Notes on a nanobody against thiamine phosphate pyrophosphorylase

The target, a thiamine phosphate pyrophosphorylase from Flavobacteriaceae: MLVLISAERFIENEETQLKSILDNGLDVLHIRKPKASFEDLKHWLQSFEPVYRSKMVLHQHHELAKEFNLKGIHLTETFRLMLGETVEDYATSFKQENLTISTSYHQKELISKSSIFDYCFLSPVFSSISKTDYAGKLFQVQDVQQKVIALGGINSAKIPLIRKMGFSGGAVLGAVWMDEDPGQSFNKIQQQYESVFR
The starting binder, a nanobody of 122 residues: EVQLQASGGGLVQAGGSLRLSCAASGSNFEVLFMAWYRQSPGKERELVAKSIESFIYYADSVKGRFTISNDAAKNTVDLQMNSLKPEDTAVYYCNAFVKIFSGTGVRTTSVWGQGTQVTVSS

Folding the sequences together gives this model.
Amino acid sequence: MLVLISAERFIENEETQLKSILDNGLDVLHIRKPKASFEDLKHWLQSFEPVYRSKMVLHQHHELAKEFNLKGIHLTETFRLMLGETVEDYATSFKQENLTISTSYHQKELISKSSIFDYCFLSPVFSSISKTDYAGKLFQVQDVQQKVIALGGINSAKIPLIRKMGFSGGAVLGAVWMDEDPGQSFNKIQQQYESVFR
Amino acid sequence: EVQLQASGGGLVQAGGSLRLSCAASGSNFEVLFMAWYRQSPGKERELVAKSIESFIYYADSVKGRFTISNDAAKNTVDLQMNSLKPEDTAVYYCNAFVKIFSGTGVRTTSVWGQGTQVTVSS
Repeated sequence: MLVLISAERFIENEETQLKSILDNGLDVLHIRKPKASFEDLKHWLQSFEPVYRSKMVLHQHHELAKEFNLKGIHLTETFRLMLGETVEDYATSFKQENLTISTSYHQKELISKSSIFDYCFLSPVFSSISKTDYAGKLFQVQDVQQKVIALGGINSAKIPLIRKMGFSGGAVLGAVWMDEDPGQSFNKIQQQYESVFR
Repeated sequence: EVQLQASGGGLVQAGGSLRLSCAASGSNFEVLFMAWYRQSPGKERELVAKSIESFIYYADSVKGRFTISNDAAKNTVDLQMNSLKPEDTAVYYCNAFVKIFSGTGVRTTSVWGQGTQVTVSS
């Protein structure tokens, strides 16, 4: 699967660009707005028609996913750890409303075998190679039966590599929103994804 | 530094009620969630109730009898315990998961209260 993650803040023209990307065949859009208030996120979601909202997975304010009949919710690693032994009880109410459940991991060995999660992110697969903090954390996940999506430093050039590493897809963020033309940047990534993951 | 102060324990007859209260205090912190645990003699500490935002969890053994409530403005969590049974006899611990803001950094940590004894006589 190919996933786009929204800009962290509300930015100018984001809605127009997201609608265009969704119209061109994006199936899974993660809405990650960690500093957004409940009311600001609610109003932002109201600006999209139901067809767009049906593709959205919400990182914060999960009750809005039920209210707007979104695609699903995403448990950040911190929130999943806060839930602890109650994670399945939390997730069950959303699955009963046909919402997908996803989460994030930073260590391959910690990936849960629970069927409650429809997929998970594993990050960072690539980091900024221009910085001294790049660890080369090149995960090999061919032996993982769960659906694992690569996150961290994913761009068009990395799509063949994540396939070889055993990932079921990739999630893109900076490659899109740091580009002068986010829509065109995503289209390039999507074409490469379709070529490699068909 | 963040500290938790729990109160409201004691001795009560079976069928009776108690209300536990816990307050978080300190400087430069934010409470992310609060919970109540209990530990009976010879047993592992167990989760009784947890409140995270609008999510509320109860252990099966206390559902319908116990009610957790929080006041985010006061950084307090209460546990109303009704229809108490001898099996509810335990030391009750409040727990908070907090963000601590210190100069240039932010860290998250779990903080525990000292515990309060609840004894239910038959």

The target enzyme belongs to the pathway that makes vitamin B1. The effects on binding described here were estimated from modeled structures and have not been tested by experiment.

The site on the target was mostly helical. Phe79, Met82, Leu83, Thr86, Asp89 and Tyr90 lay in helices, with Gly84 and Glu85 in loops. It therefore offered a greasy part, around Phe79, Met82 and Leu83, and a more polar part, around Thr86, Asp89 and Tyr90, whose ring could still take packing.

In the starting model, the binder met this site mainly with its second CDR. Ile52 sat against Phe79, Met82 and Leu83, Phe55 covered Leu83, Thr86, Asp89 and Tyr90, and Tyr57 rested on Thr86 and Asp89. The side chain of Lys50 hydrogen-bonded to the backbone of Met82 and Leu83. Leu32 and Phe33 from the first CDR and Phe97 from the third all touched Met82, while the framework residue Leu47 lay against Glu85. This was the first working design.

Round 1 made four substitutions: leucine 32 to arginine, phenylalanine 33 to isoleucine, phenylalanine 55 to tyrosine and tyrosine 57 to tryptophan. With this set, predicted binding weakened greatly, and the working design stayed as it was. The original residues had covered Met82 and the stretch from Leu83 to Tyr90, but the model found no dependable placement for the variant. A charged arginine probably suited greasy Met82 poorly, though the four changes could not be separated.

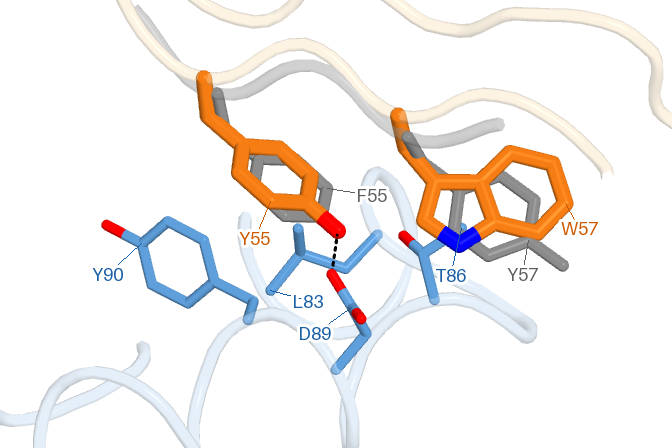
Close-up of phenylalanine 55 to tyrosine and tyrosine 57 to tryptophan, with the old side chains in gray, the new ones in orange and target residues Leu83, Thr86, Asp89 and Tyr90 in blue. The close-ups each come from a single predicted structure, whose polar contacts are dashed; only those that persist from model to model count as bonds in the text.

Round 2 paired isoleucine 52 to tryptophan with phenylalanine 55 to methionine. Engagement of the target by this variant was predicted to wane severely, so the working design was kept. Ile52 had filled the greasy part of the site and Phe55 had spanned its polar end; neither contact could be read with confidence afterward. Tryptophan is much bulkier than isoleucine, and methionine lacks an aromatic ring, so either change may have hurt.

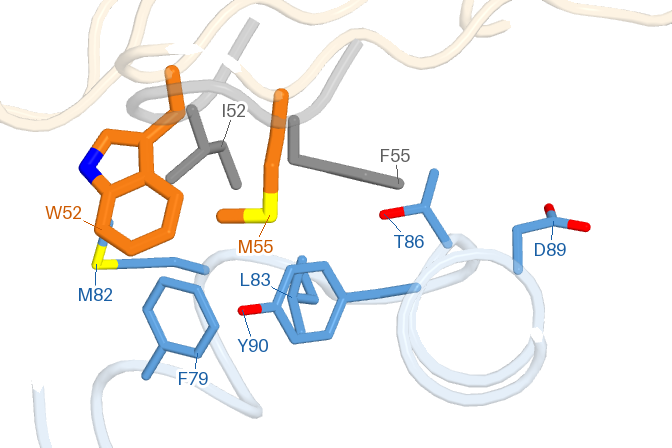
Close-up of isoleucine 52 to tryptophan and phenylalanine 55 to methionine, laid onto the earlier design's pose, with target residues Phe79, Met82, Leu83, Thr86, Asp89 and Tyr90.

Round 3 combined phenylalanine 55 to tyrosine with valine 106 to serine. Basically, the pair pushed predicted binding upward, and it became the new working design. Tyr55 still covered Leu83, Thr86 and Tyr90 on the target, and it now hydrogen-bonded to Asp89. Position 106, in the third CDR, had no steady contact before or after. The added hydroxyl offers a plausible reason for the gain, but the serine came with it and its share is unknown.

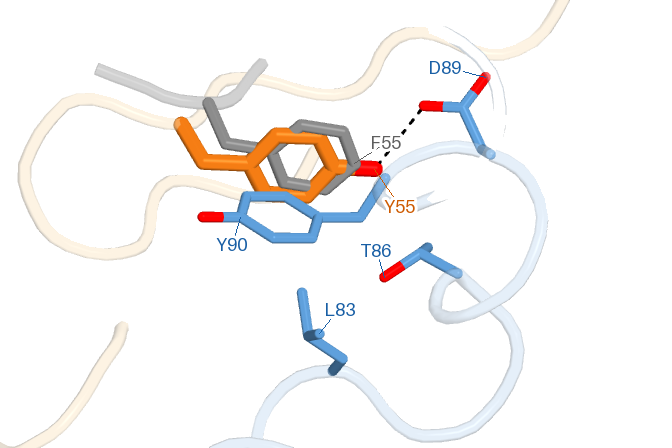
Close-up of phenylalanine 55 to tyrosine, with target residues Leu83, Thr86, Asp89 and Tyr90.

Round 4 changed leucine 32 to phenylalanine, serine 54 to aspartate, tyrosine 55 to serine and phenylalanine 97 to leucine. With these four, binding was predicted to weaken greatly, and the working design was retained. Tyr55 had supplied both packing and the hydrogen bond to Asp89, and the variant's own contacts were too uncertain to interpret. Serine is far too small to replace a tyrosine ring, and that loss may have mattered most.

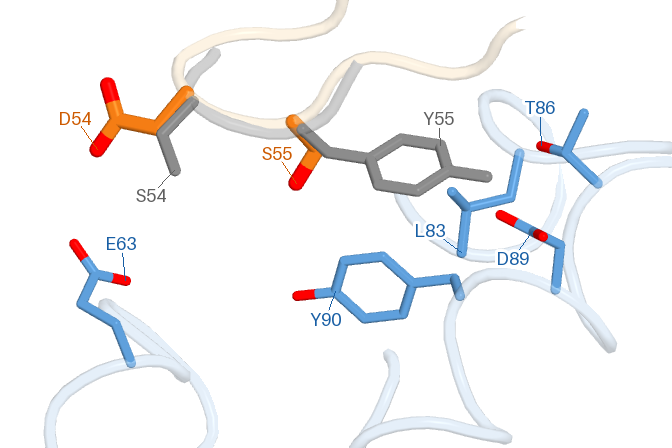
Close-up of tyrosine 55 to serine and serine 54 to aspartate, laid onto the earlier design's pose, with target residues Glu63, Leu83, Thr86, Asp89 and Tyr90.

Round 5 brought isoleucine 52 to leucine and tyrosine 55 to asparagine. Engagement of the target by the double variant was predicted to fall away sharply, leaving the working design in place. Ile52 had touched Phe79, Met82 and Leu83, and leucine is similarly greasy. Asparagine is polar but has no ring to cover Leu83 and Tyr90, which makes it the likelier source of trouble, though the pair was not split.

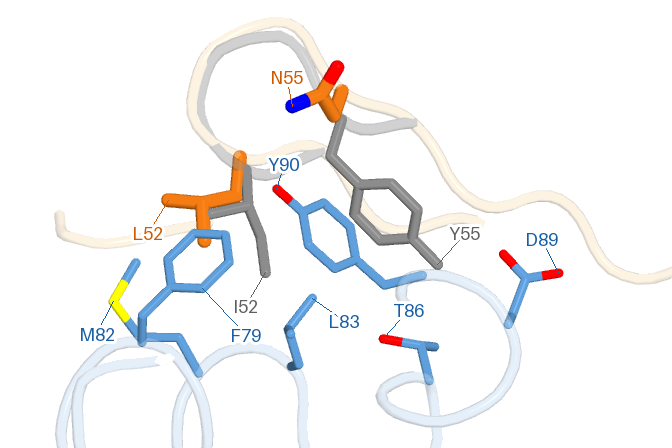
Close-up of isoleucine 52 to leucine and tyrosine 55 to asparagine, laid onto the earlier design's pose, with target residues Phe79, Met82, Leu83, Thr86, Asp89 and Tyr90.

Round 6 joined isoleucine 52 to valine, glutamate 53 to leucine, tyrosine 55 to aspartate and phenylalanine 97 to leucine. Basically, this set pushed predicted binding far downward, and nothing was carried forward. Before the change, Tyr55 had bonded to the target's Asp89; an aspartate there would place one negative charge near another, a probable source of repulsion. Glu53 had made no steady contact, and the other two positions had touched the greasy part of the site.

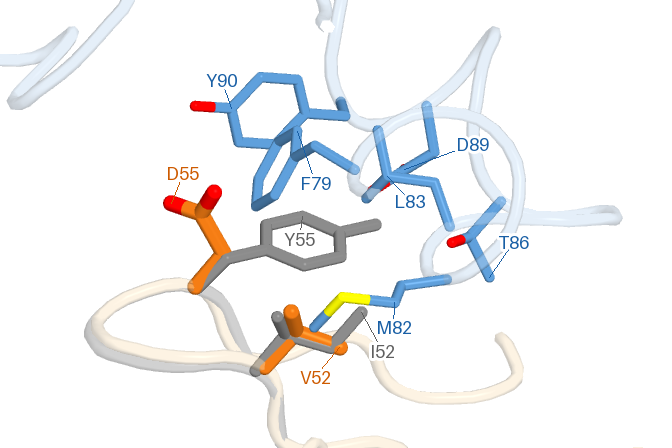
Close-up of isoleucine 52 to valine and tyrosine 55 to aspartate, laid onto the earlier design's pose, with target residues Phe79, Met82, Leu83, Thr86, Asp89 and Tyr90.

Round 7 held two substitutions, phenylalanine 33 to leucine and phenylalanine 97 to glycine. With them, predicted binding weakened, and the working design stood. Leu33 kept its touch on Met82, but Gly97, having no side chain, lost the contact that Phe97 had made there. The binder's modeled pose also shifted. Less aromatic cover over Met82 is a reasonable explanation, without showing which position was responsible.

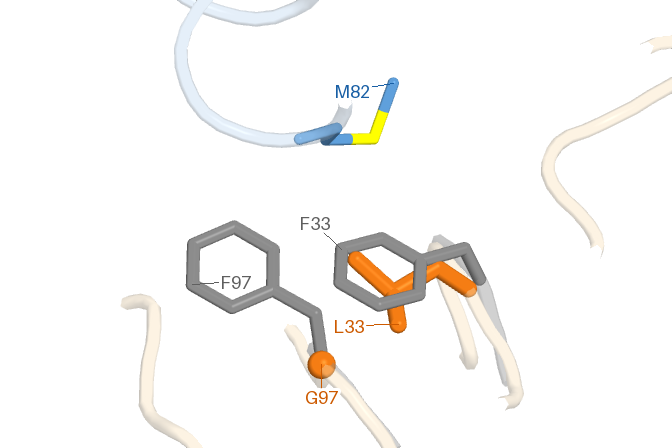
Close-up of phenylalanine 33 to leucine and phenylalanine 97 to glycine, with target residue Met82.

Round 8 altered phenylalanine 33 to leucine, lysine 50 to phenylalanine, tyrosine 55 to valine and tyrosine 57 to threonine. Engagement of the target by this variant was predicted to drop steeply, and the working design was unchanged. Lys50 had used its side chain to hydrogen-bond to the backbone of Met82 and Leu83, something phenylalanine cannot do. Two aromatic rings in the second CDR were also lost, so several causes may have added up.

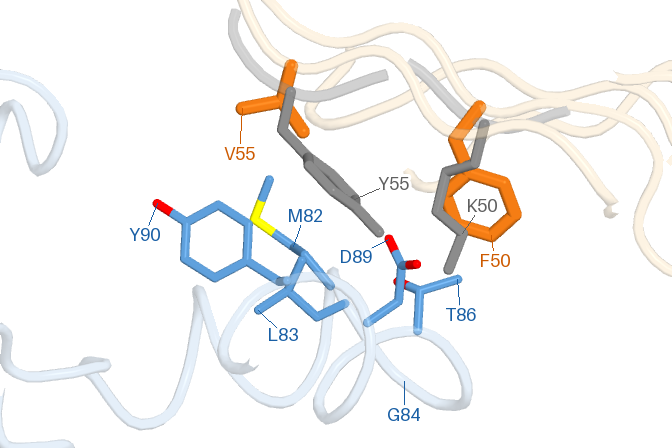
Close-up of lysine 50 to phenylalanine and tyrosine 55 to valine, laid onto the earlier design's pose, with target residues Met82, Leu83, Gly84, Thr86, Asp89 and Tyr90.

Round 9 consisted of leucine 32 to phenylalanine, phenylalanine 33 to histidine, isoleucine 52 to methionine and tyrosine 55 to alanine. Basically, the combination pushed predicted binding strongly downward, so the previous working design continued. All four positions had contacted the target, the first two through Met82. No trustworthy arrangement emerged for the replacements. Alanine removes nearly all of tyrosine's surface as well as its hydroxyl, a likely but unisolated contributor.

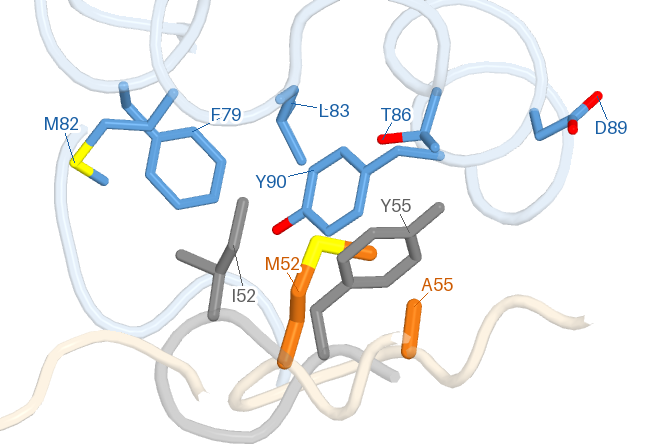
Close-up of isoleucine 52 to methionine and tyrosine 55 to alanine, with target residues Phe79, Met82, Leu83, Thr86, Asp89 and Tyr90.

Round 10 put tyrosine 55 to tryptophan together with tyrosine 57 to proline. With this pair, binding was predicted to weaken, and the working design was not replaced. Trp55 still covered Leu83, Thr86, Asp89 and Tyr90 but lost the hydrogen bond to Asp89, while Pro57 touched only Thr86. Elsewhere, the binder's Tyr37 gained packing and a hydrogen bond with the target's Glu85, and Lys50 formed a salt bridge to the same residue. These gains apparently did not make up for the smaller, ring-poor contact at position 57 or the lost bond at 55.

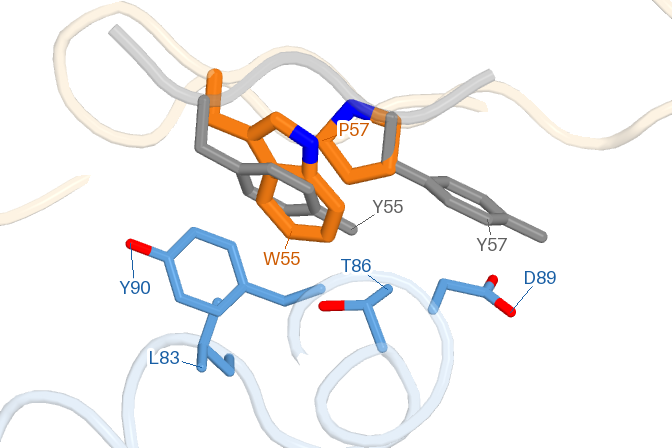
Close-up of tyrosine 55 to tryptophan and tyrosine 57 to proline, with target residues Leu83, Thr86, Asp89 and Tyr90.

Round 11 carried tyrosine 55 to isoleucine and tyrosine 57 to glutamine. Engagement of the target by the variant was predicted to wane heavily, and the working design remained. The two tyrosines had shared Thr86 and Asp89, with Tyr55 reaching Leu83 and Tyr90 as well. Isoleucine is greasy and glutamine polar, but neither is aromatic; losing both rings together probably cost the design its hold on this end of the site.

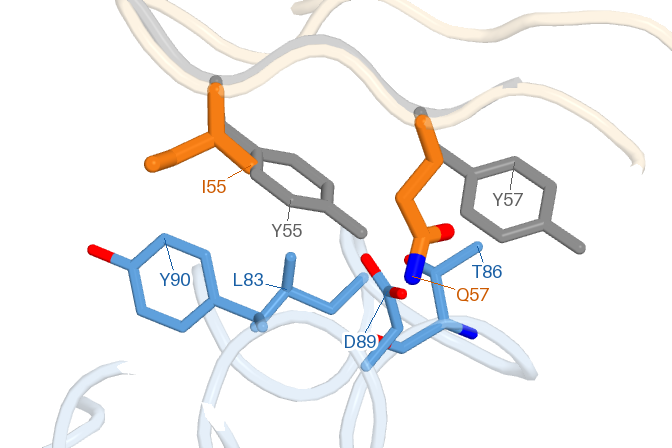
Close-up of tyrosine 55 to isoleucine and tyrosine 57 to glutamine, laid onto the earlier design's pose, with target residues Leu83, Thr86, Asp89 and Tyr90.

Round 12 included glutamate 53 to glycine, tyrosine 55 to phenylalanine, serine 106 to valine and threonine 108 to serine. Basically, these substitutions moved predicted binding almost nowhere, and the working design was kept. Phe55 held on to Leu83, Thr86, Asp89 and Tyr90 through packing, without the hydrogen bond. The other three positions had no steady contact before or after. The ring therefore seemed to matter more than the hydroxyl, although another change could have masked a small loss.

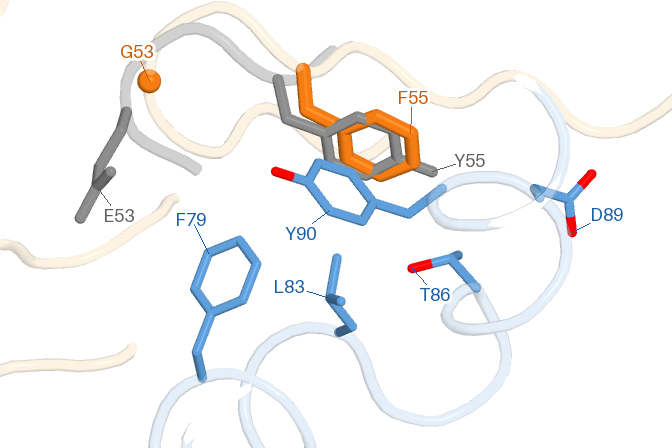
Close-up of tyrosine 55 to phenylalanine and glutamate 53 to glycine, with target residues Phe79, Leu83, Thr86, Asp89 and Tyr90.

Round 13 introduced phenylalanine 33 to leucine, lysine 50 to tyrosine, serine 54 to threonine and phenylalanine 97 to proline. With all four in place, predicted binding weakened greatly, and the working design was left alone. Tyr55 and Tyr57 were untouched this time, yet the model still gave no reliable pose. Tyrosine at 50 lacks lysine's positive charge and long flexible chain, which may have upset the bonds to the backbone of Met82 and Leu83.

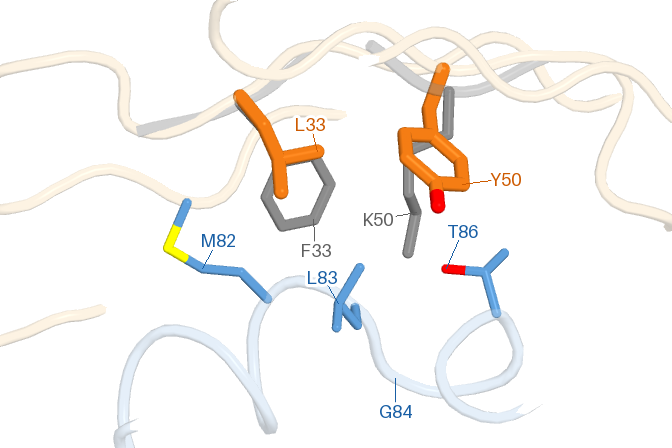
Close-up of phenylalanine 33 to leucine and lysine 50 to tyrosine, laid onto the earlier design's pose, with target residues Met82, Leu83, Gly84 and Thr86.

Round 14 featured leucine 32 to glycine, lysine 50 to proline, serine 54 to glycine and tyrosine 57 to tryptophan. Engagement of the target by this variant was predicted to decline sharply, and the working design did not change. Proline has no side-chain group able to hydrogen-bond, so Lys50's link to Met82 and Leu83 could not be kept. Glycine at 32 also gave up the greasy side chain that had met Met82.

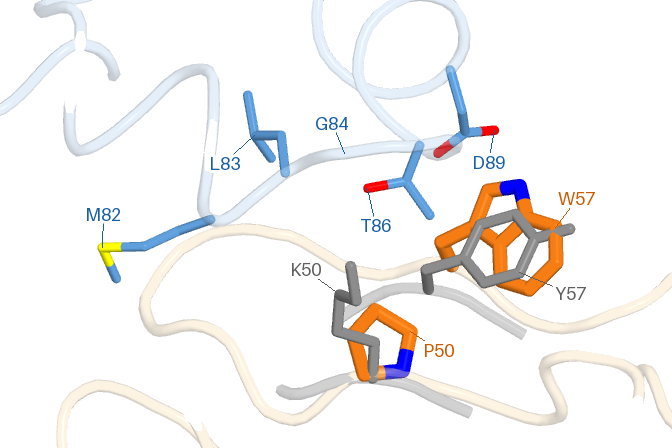
Close-up of lysine 50 to proline and tyrosine 57 to tryptophan, laid onto the earlier design's pose, with target residues Met82, Leu83, Gly84, Thr86 and Asp89.

Round 15 grouped phenylalanine 33 to tyrosine, isoleucine 56 to leucine, phenylalanine 97 to glycine and threonine 109 to glutamate. Basically, the group pushed predicted binding upward, and all four changes entered the working design. Tyr33 kept the contact with Met82, while Gly97 gave up its own. Positions 56 and 109 had no steady contact in either model. Nothing in the contacts accounts for the gain. Compared with round 7, glycine 97 now came with an aromatic residue at 33, but also with two other changes.

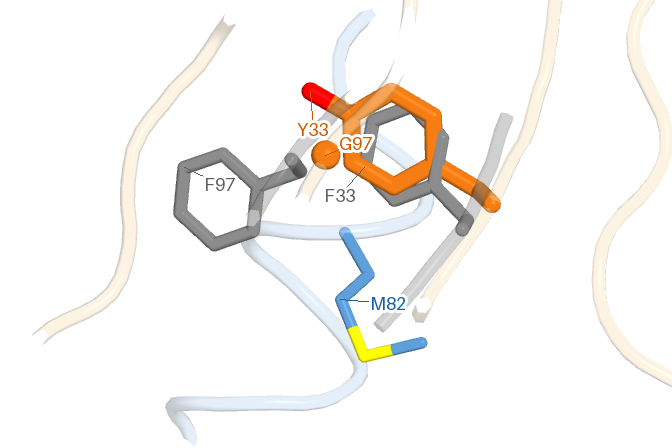
Close-up of phenylalanine 33 to tyrosine and phenylalanine 97 to glycine, with target residue Met82.

Round 16 tested isoleucine 52 to leucine with glutamate 53 to glycine. With these two, binding was predicted to hold about steady, and the working design was kept. Ile52 now rested on Met82 and Leu83, and Leu52 reached Phe79 as well. Glu53 had only grazed Phe79, and Gly53 made no steady contact. Leucine and isoleucine are alike in size and greasiness, which fits the small effect.

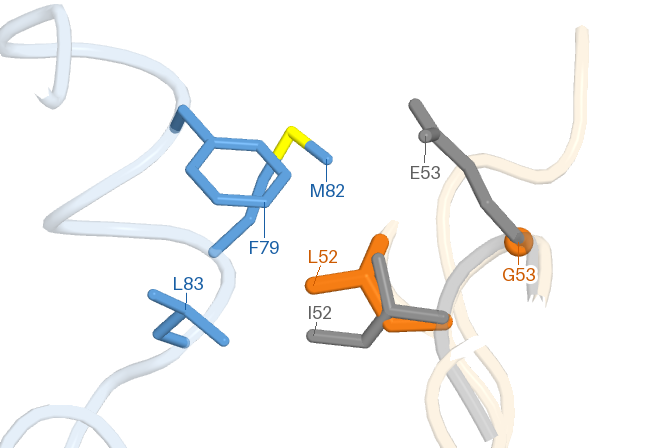
Close-up of isoleucine 52 to leucine and glutamate 53 to glycine, with target residues Phe79, Met82 and Leu83.

Round 17 contained threonine 108 to asparagine and serine 110 to aspartate, both in the third CDR. Engagement of the target by the variant was predicted to persist nearly unchanged, and the working design stayed. Asn108 gained only a glancing contact with the target's Thr78, and position 110 had no steady partner in either model. Changes this far from the main contacts had little to act on.

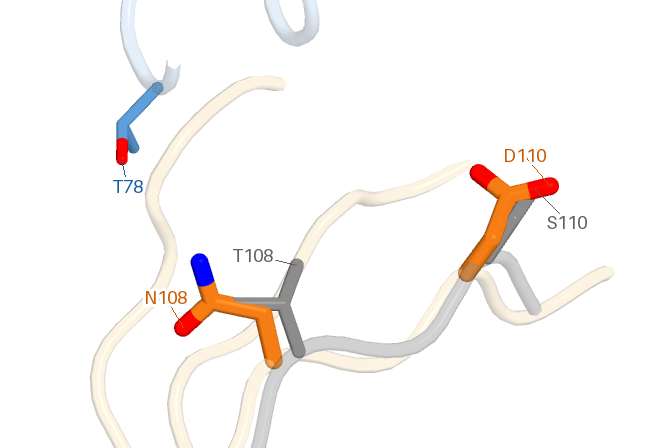
Close-up of threonine 108 to asparagine and serine 110 to aspartate, with target residue Thr78.

Round 18 set leucine 32 to tyrosine beside tyrosine 55 to arginine. Basically, the pair pushed predicted binding far downward, and the working design was retained. Tyr32 touched Thr78 as well as Met82. Arg55 formed a salt bridge with the target's Glu63 and lay against Tyr90, but the contacts with Leu83 and Thr86 and the hydrogen bond to Asp89 were gone. The binder's Tyr37, Glu53 and Thr108 gained contacts with Glu85, Phe79 and Met82 respectively. New contacts evidently did not compensate, perhaps because arginine could not replace the aromatic cover.

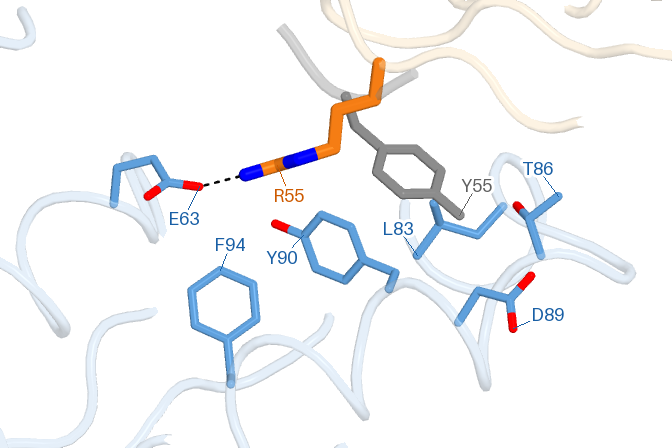
Close-up of tyrosine 55 to arginine, with target residues Glu63, Leu83, Thr86, Asp89, Tyr90 and Phe94.

The best design overall was the one from round 15: EVQLQASGGGLVQAGGSLRLSCAASGSNFEVLYMAWYRQSPGKERELVAKSIESYLYYADSVKGRFTISNDAAKNTVDLQMNSLKPEDTAVYYCNAGVKIFSGTGSRTESVWGQGTQVTVSS

It differed from the start by tyrosine at 33 and 55, leucine at 56, glycine at 97, serine at 106 and glutamate at 109. Its predicted binding was far better than the starting design's, and its modeled interface was confident.

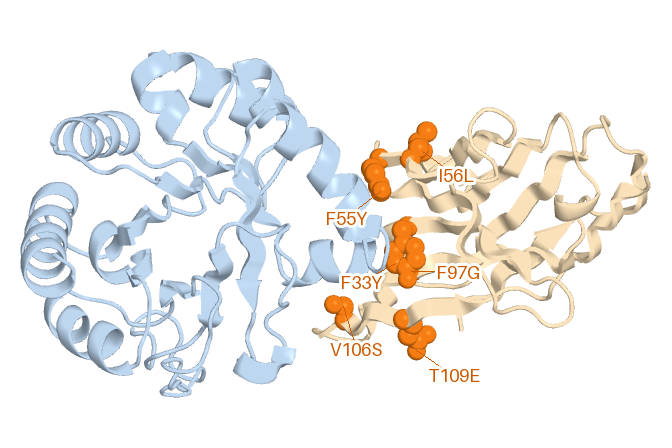
The whole final complex, with the target in pale blue, the binder in pale orange and the side chains that differ from the start as orange spheres.

What did this target want from a binder? The predictions favor a second CDR that carries most of the interface. Position 55 gave the clearest lesson: it wants an aromatic ring over Leu83, Thr86 and Tyr90. Tyrosine and phenylalanine both served, so the hydrogen bond to Asp89 looks helpful at most. Tryptophan came with a weaker result, but alongside proline 57. Small, non-aromatic or charged replacements at 55 all accompanied large predicted losses, though never alone.

Position 52 wants a greasy side chain of moderate size against Met82 and Leu83; isoleucine and leucine both fit. Lysine is the favored choice at 50, where its side chain bonds to the target's backbone, and tyrosine is favored at 57, beside Thr86 and Asp89. Every replacement tried at those two positions came with a loss, but always in company, so this advice is cautious. The same holds for leucine at 32, next to Met82.

At 33, an aromatic residue touching Met82 is favored, with tyrosine in the best design. Phenylalanine 97 appeared dispensable there, since glycine was accepted despite losing its contact. Positions without steady contacts, such as 53 and 108, tolerated some changes with little predicted effect. Above all, the predictions favor avoiding exchanges that strip the rings from the second CDR, and they caution against counting contacts gained elsewhere as a fair trade.